The target was the YgiT-type zinc finger protein from Chloroflexota.

Target sequence: MSMCEYCDTNESQVLKRVTVTRQRHGQWYIFEDVPALVCPHCGHRYFDAEVLEAMESRMRDMPADARAVTAYAISLSEKTA

Starting nanobody, numbered sequentially along the chain like the target: QVQLAESGGGLVQPGGSLRLSCSASGGFSFVLEVGWYRQAPGKQRELVASIEMDDSGRTNYADSVKGRFTISRDNVEKRVYLEMNNLKPEDTAVYYCNARALFRRYWGQGTQVTVSS

Predicted starting complex, target first:
Amino acid sequence: MSMCEYCDTNESQVLKRVTVTRQRHGQWYIFEDVPALVCPHCGHRYFDAEVLEAMESRMRDMPADARAVTAYAISLSEKTA
Amino acid sequence: QVQLAESGGGLVQPGGSLRLSCSASGGFSFVLEVGWYRQAPGKQRELVASIEMDDSGRTNYADSVKGRFTISRDNVEKRVYLEMNNLKPEDTAVYYCNARALFRRYWGQGTQVTVSS
Repeated sequence: MSMCEYCDTNESQVLKRVTVTRQRHGQWYIFEDVPALVCPHCGHRYFDAEVLEAMESRMRDMPADARAVTAYAISLSEKTA
Repeated sequence: QVQLAESGGGLVQPGGSLRLSCSASGGFSFVLEVGWYRQAPGKQRELVASIEMDDSGRTNYADSVKGRFTISRDNVEKRVYLEMNNLKPEDTAVYYCNARALFRRYWGQGTQVTVSS
């Protein structure tokens, strides 16, 4: 996977650990230290199929060592008087 | 499935040099770390050198090879190398490439290095 689908650079993609946020059935999940190939030109992230499946699996069956975090839902909608 | 291929082994006199090469089917795209391990007859397999495949490129070496061996990667040729200098008879072993992904490790078939007069 040497050519970026989004910007057509032929620069080599860089392996990085990234944070991925997913939503499943109204619940949010944060996955830390996820390996991804990142385009150095445009920043697009590519994930291995096995990693995508692992994230899906962990949302279905949450591991015992999962850590709960607090988040705020903040509206930007226009309020009516 | 990643398949690893090693090359560069052989017979060399003490003080000599060899360069081992490791390649992976499909390159090392989602590999987190590549390591060279060795196993001499009657001994356990031991780590020789490793390199992280992220942009840090951090390396680690066994004490017995520090200053003599260098691990490196070539992103264009999609290979990982072990440069072995000042070889000693105790370096004689089968050398194995190991690639570690998030959930899997892959091993090559090994390449023989023999250091003998």

All structures and outcomes described here were computed, and none was measured by experiment.

The first mutant carried S29K and L102V, and was predicted to bind the target less well than the starting design, which served as the reference. In the reference, the binder's Ser29 in CDR1 grazed target Leu37, and Leu102 in CDR3 rested against target Pro35. The mutant could not be placed reliably, so its contacts were unknown. Valine may have been too short to reach the proline, or lysine ill-suited to a nonpolar neighbor.

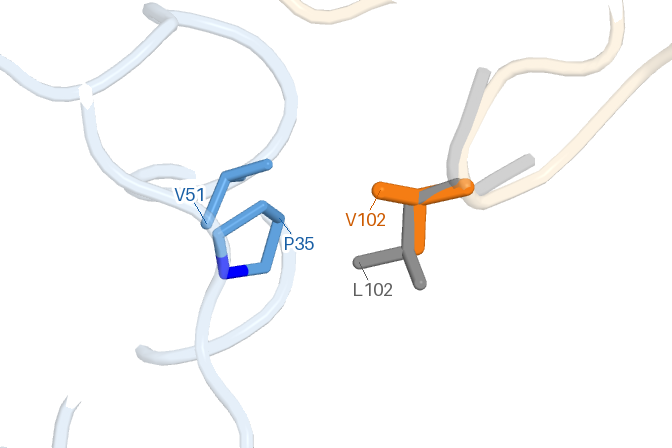
L102V near target Pro35 and Val51, with the old side chain in gray, the new one in orange and target residues in blue. Throughout, dashed lines are the polar contacts of just the one model drawn; the text goes by what most predictions agree on, which may be fewer bonds.

With D55F in place, the modelled binder appeared to underperform the reference. Its Asp55, in CDR2, had lain against Val14 on a strand of the target. Phenylalanine might seem the more natural partner for valine, yet no dependable binding geometry emerged. The small, polar aspartate may have suited the shape or solvent exposure of the loop better than a bulky ring.

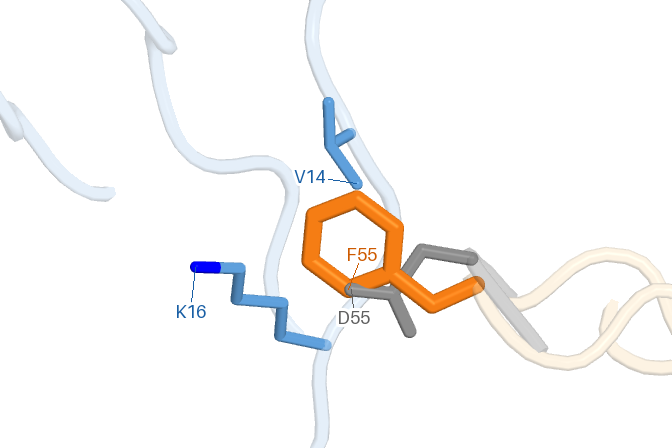
D55F, shown with target Val14 and Lys16.

If D54H and L102Y were adopted, the prediction ran, the reference would remain much the better binder. The nanobody's Asp54, in CDR2, had only brushed target Leu15, while its Leu102 had met target Pro35. Both positions received rings bearing polar groups, which are costly to bury without hydrogen-bond partners. The mutant's position on the target was too uncertain to show whether that cost arose at either site.

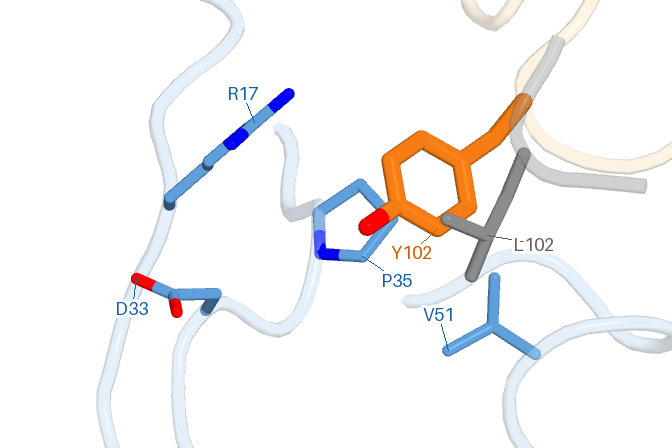
L102Y, shown with target Arg17, Asp33, Pro35 and Val51.

Relative to the reference, F30W, V31L and D55S together seemed to disfavor the computed complex strongly. The binder's Phe30, in CDR1, had nestled among target Leu37, Tyr46, Phe47 and Asp48, a largely hydrophobic and aromatic patch well suited to a phenyl ring. Its Val31 had skimmed target Leu15, and Asp55 had met target Val14. The larger tryptophan may have overfilled the patch, but with three mutations and no trustworthy placement, that remained conjecture.

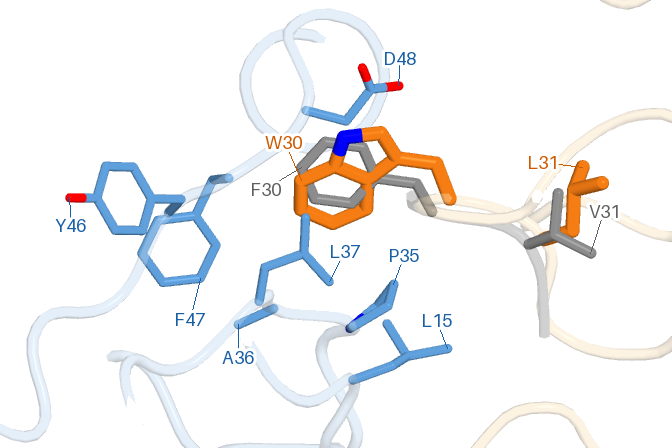
F30W and V31L, shown with target Leu15, Pro35, Ala36, Leu37, Tyr46, Phe47 and Asp48.

Under F103V, the predicted affinity fell sharply. The binder's Phe103, in CDR3, had covered Val51 and Ala54 on a helix of the target, and the valine mutant found no settled way to dock. Small nonpolar side chains on a helix leave a shallow surface that a flat ring can cover well. Valine kept the hydrophobic character but probably lacked the reach and breadth.

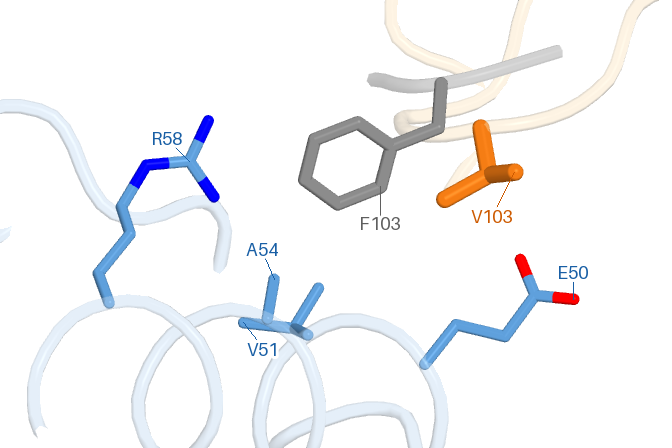
F103V, shown with target Glu50, Val51, Ala54 and Arg58.

A mutant combining L32V, F103Y and R104G was expected to bind far more weakly than the reference. The binder's Leu32, in CDR1, had leaned on target Leu15, Phe103 had covered the helix, and Arg104, in CDR3, had lain alongside target Glu50 and formed a salt bridge with it. The mutations shortened a hydrophobic side chain, added a hydroxyl to the ring and removed the charge pair. No credible complex resulted, and the effects could not be separated.

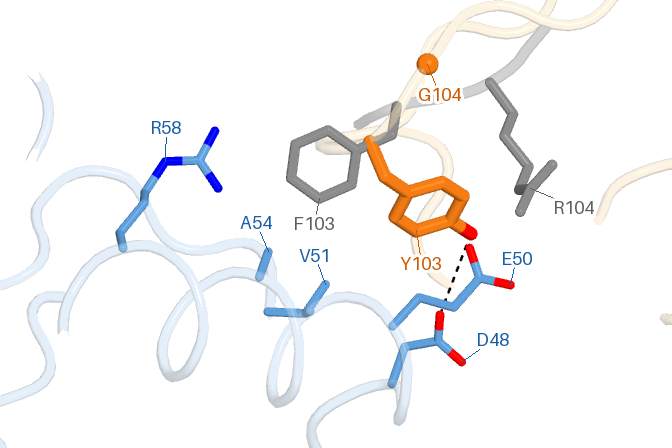
F103Y and R104G, shown with target Asp48, Glu50, Val51, Ala54 and Arg58.

With S29D and F103Y in place, the binder appeared in the prediction to fall short of the reference. Each mutation brought more polarity to a nonpolar part of the target: a carboxylate where Ser29 had grazed target Leu37, and a hydroxyl where Phe103 had covered target Val51 and Ala54. Either might have been unwelcome, although the docking was too ambiguous to tell.

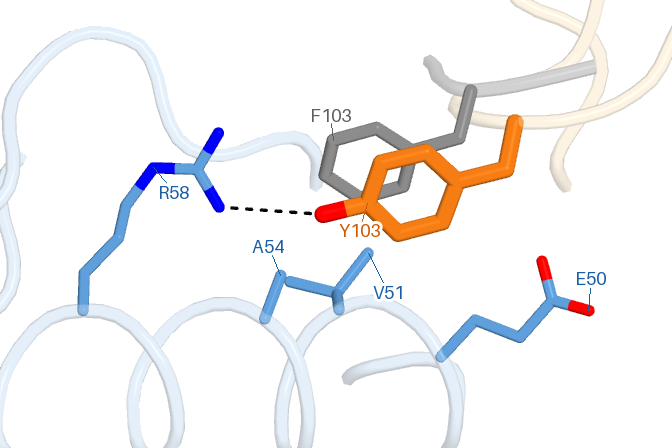
F103Y, shown with target Glu50, Val51, Ala54 and Arg58.

Were V31F and D55M introduced, the reference was predicted to be the stronger binder by a wide margin. Both put larger hydrophobic groups near the target strand, where the binder's Val31 had skimmed Leu15 and its Asp55 had met Val14. No convincing arrangement of the two proteins followed. Every replacement of Asp55 had now accompanied a setback, though only phenylalanine had been tested alone.

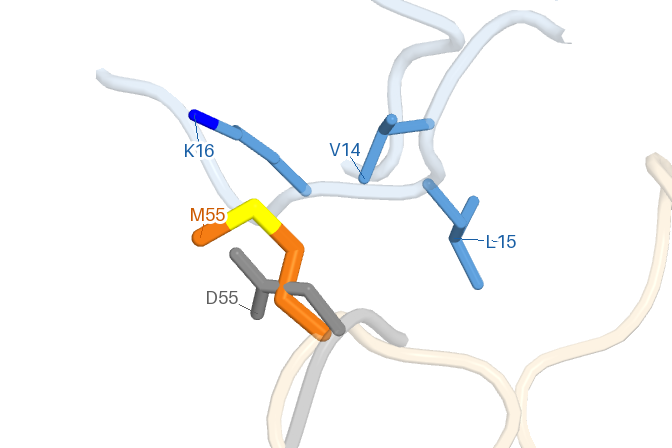
D55M, with the mutant laid onto the earlier design's pose, shown with target Val14, Leu15 and Lys16.

Compared with the reference, M53L and L102N seemed to make the modelled complex less favorable. The binder's Met53, in CDR2, had made only glancing contact with target Leu15, and leucine preserved its nonpolar nature. Asparagine, by contrast, offered a polar amide to target Pro35 in place of the hydrocarbon of Leu102. That mismatch was a reasonable suspect, but the mutant's orientation was unresolved and neither mutation was isolated.

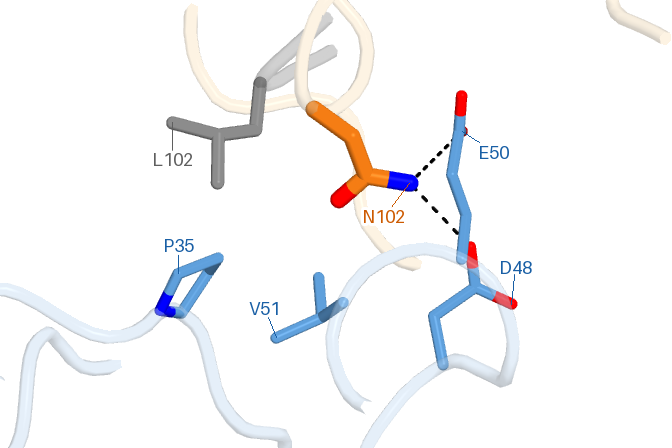
L102N, shown with target Pro35, Asp48, Glu50 and Val51.

Under M53I and F103L, the computed affinity dropped steeply. Isoleucine introduced a branched side chain where Met53 had brushed target Leu15, and leucine replaced the ring over target Val51 and Ala54. No well-defined complex was obtained. The result agreed with F103V in suggesting that an aliphatic group could not stand in for the ring, although M53I may have contributed.

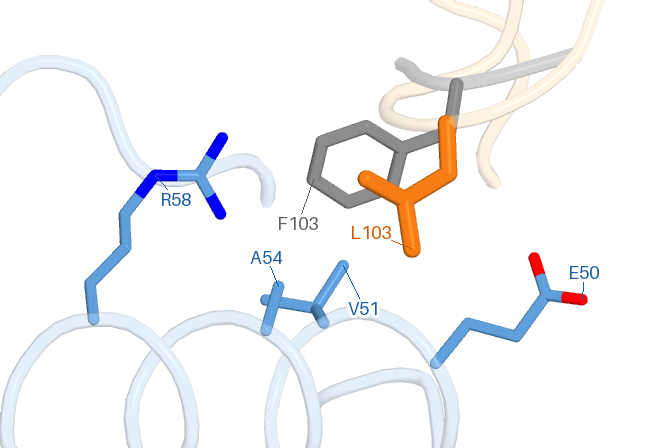
F103L, shown with target Glu50, Val51, Ala54 and Arg58.

With F103M alone, the binder was predicted to hold the target much less well than the reference, and it lacked a reliable docking position. Methionine is long and nonpolar enough that it might have reached target Val51 and Ala54, but it is flexible and has no flat face. After valine, leucine and methionine, the likeliest inference was that this helix rewarded the shape and rigidity of phenylalanine as well as its hydrophobicity.

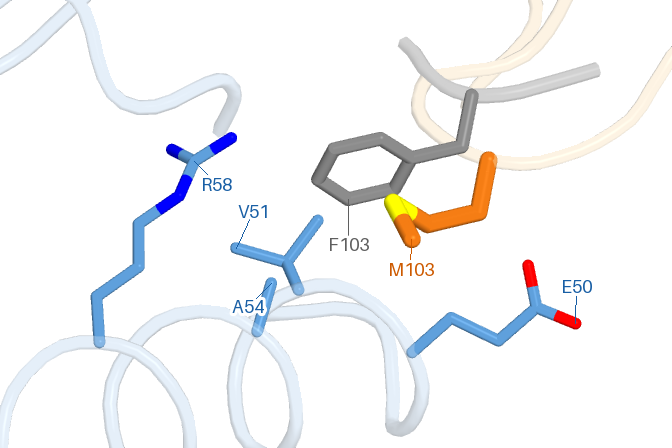
F103M, shown with target Glu50, Val51, Ala54 and Arg58.

Carrying L32F, the modelled binder appeared to trail the reference badly. Its Leu32 had made a simple hydrophobic contact with target Leu15, and the phenylalanine mutant could not be located on the target with any certainty. As the smaller valine had also featured in a weaker prediction, albeit with other mutations, this site may have needed a side chain close to leucine in size and shape.

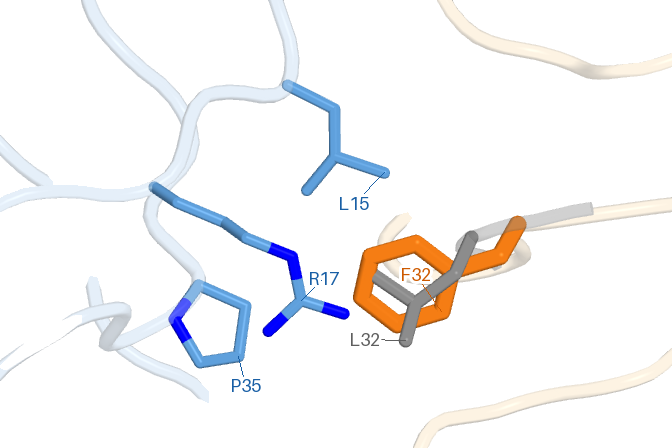
L32F, shown with target Leu15, Arg17 and Pro35.

If D54Y and A101K were adopted, the reference was expected to be outperformed. Where the binder's Asp54 had merely brushed target Leu15, Tyr54 lay against both Leu15 and Arg17, as suits a ring that can cover the hydrocarbon portions of neighboring side chains. In CDR3, Ala101 had made no lasting contact, whereas Lys101 reached target Asp48 and formed a salt bridge. The binder's Arg104 lost its close packing with target Glu50 but kept the charge pairing. Either new interaction, or both, could have accounted for the gain, and this mutant became the reference.

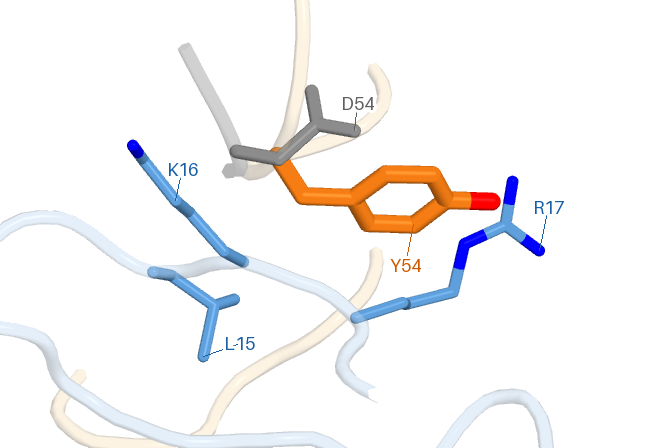
D54Y, shown with target Leu15, Lys16 and Arg17.

Relative to the new reference, F103Y on its own seemed to disfavor the predicted complex. The binder's Phe103 had lain against target Glu50 and Ala54, and tyrosine retained only Ala54. Its neighbor Leu102 left target Pro35 for Glu50 and Val51, gaining a backbone hydrogen bond to Glu50. Meanwhile, the binder's Arg104 lost its salt bridge, and Phe30 lost a contact with target Ala36. The added hydroxyl apparently reseated CDR3, and the new contacts did not seem to repay the losses.

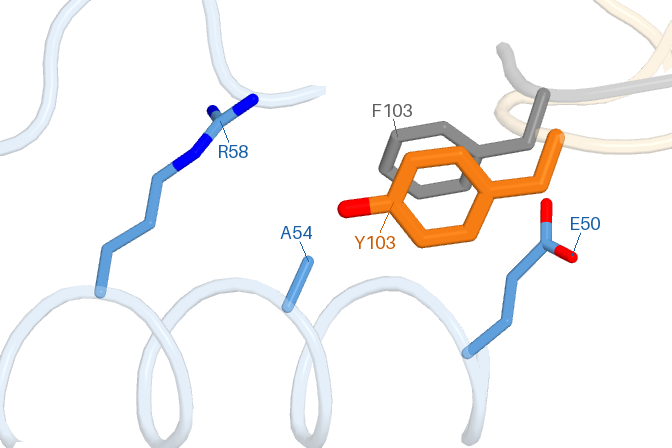
F103Y, shown with target Glu50, Ala54 and Arg58.

Under Y54D and R104E, the modelled affinity moved downward. Restoring aspartate at binder position 54 gave up the ring's contacts with target Leu15 and Arg17, leaving only a light touch on Leu15. At position 104, the salt bridge to target Glu50 gave way to two carboxylates close together. Lost packing and charge repulsion were both plausible causes, and the reference kept Tyr54 and Arg104.

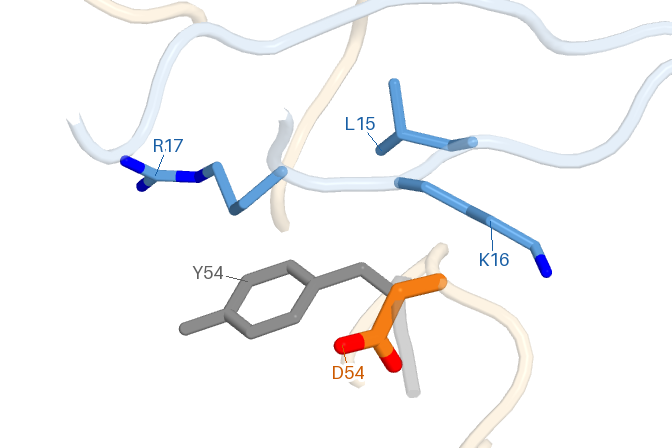
Y54D, shown with target Leu15, Lys16 and Arg17.

With S29G, the binder was predicted to bind better, and it became the reference. Serine had grazed target Leu37, and glycine made only faint contact with Leu37 and Leu15, which did little to explain the gain. Elsewhere, the binder's Leu32 settled against target Leu15 and Tyr54 extended to target Lys16, while Phe30 lost contact with target Ala36. Glycine permits backbone angles that other residues resist, so it may have let CDR1 and its neighbors sit more comfortably along the target strand.

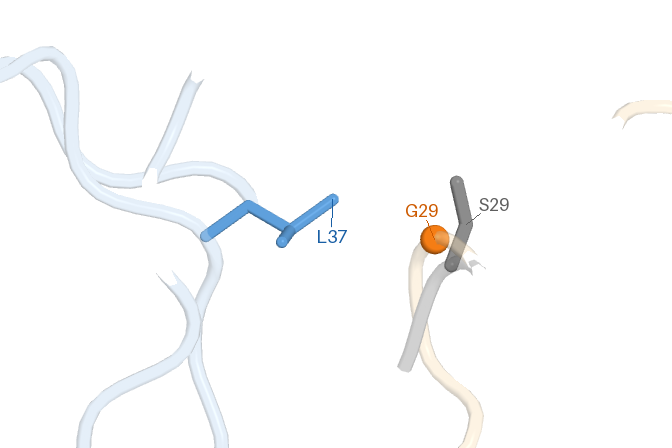
S29G, shown with target Leu37.

With V31L, M53F and K101Y in place, the computed binder appeared to lag far behind the reference. The larger side chains at binder positions 31 and 53 still only skimmed target Leu15. Tyr101 made no persistent contact, so the salt bridge to target Asp48 was gone. The binder's Phe30 gained target Leu15, Pro35 and Ala36, but Leu32 lost its hold on Leu15. The missing charge pair was a likely contributor, though the added bulk may also have disturbed the loops.

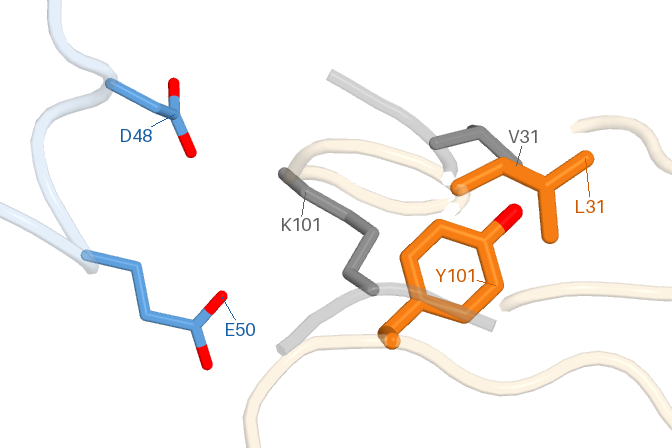
K101Y and V31L, shown with target Asp48 and Glu50.

If L102F, R104S and R105S were introduced, the prediction was that the reference would be surpassed. The binder's Leu102 had rested on target Pro35, whereas Phe102 spanned Pro35, Val51 and Ala54 and made a backbone hydrogen bond to Glu50. Ser104 exchanged the arginine's salt bridge for hydrogen bonds to target Glu50 through both backbone and side chain. Position 105, also in CDR3, had no stable contact before or after.

Further afield, the binder's Glu52 formed a salt bridge with target Arg17, Tyr54 reached target Pro35, and Lys101 came against target Glu50. A broader ring and a smaller neighbor may together have let CDR3 lie closer to the helix, although no single mutation could be credited. The gain also suggested that bulk alone had not been the difficulty in the earlier mutant containing L102Y. All three mutations were kept.

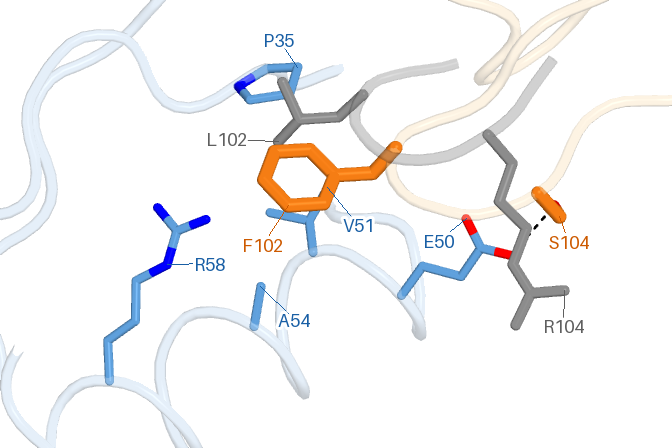
L102F and R104S, shown with target Pro35, Glu50, Val51, Ala54 and Arg58.

This mutant was the best design overall, carrying S29G, D54Y, A101K, L102F, R104S and R105S. It was predicted to bind far better than the starting nanobody, and its interface was modelled with confidence.

Final sequence: QVQLAESGGGLVQPGGSLRLSCSASGGFGFVLEVGWYRQAPGKQRELVASIEMYDSGRTNYADSVKGRFTISRDNVEKRVYLEMNNLKPEDTAVYYCNARKFFSSYWGQGTQVTVSS

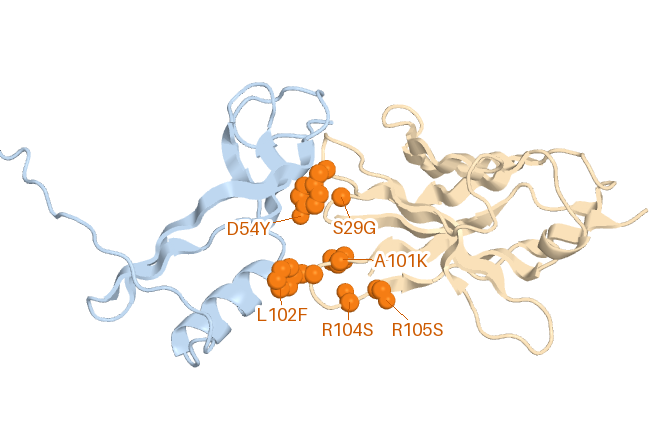
The whole final complex, with the target in pale blue, the binder in pale orange and the side chains that differ from the start as orange spheres.

For this target, the predictions favored fitted hydrophobic contacts from all three binder loops. In CDR1, Phe30 occupied the patch formed by target Leu37, Tyr46, Phe47 and Asp48, Leu32 met target Leu15 and Pro35, and position 29 did best as glycine. In CDR2, Tyr54 spread across target Leu15, Lys16, Arg17 and Pro35. In CDR3, Phe102 joined target Pro35 to the helix at Val51 and Ala54, while Phe103 lay over Glu50 and Ala54.

Around these, the predictions favored complementary polar groups: a positive side chain at binder position 101 for target Asp48, a negative one at 52 for target Arg17, and hydrogen bonds to target Glu50 from the backbone of 102 to 104 and the serine at 104. A salt bridge from position 104 was dispensable in that setting.

The clearest things to avoid were replacing Phe103, even with tyrosine, and putting phenylalanine at binder position 32 or 55. On evidence from combined mutations only, the predictions also discouraged tryptophan at 30, charge at 29, added bulk at 31, replacement of Met53, small or polar side chains at 102, loss of Lys101 and an acidic residue at 104 facing target Glu50.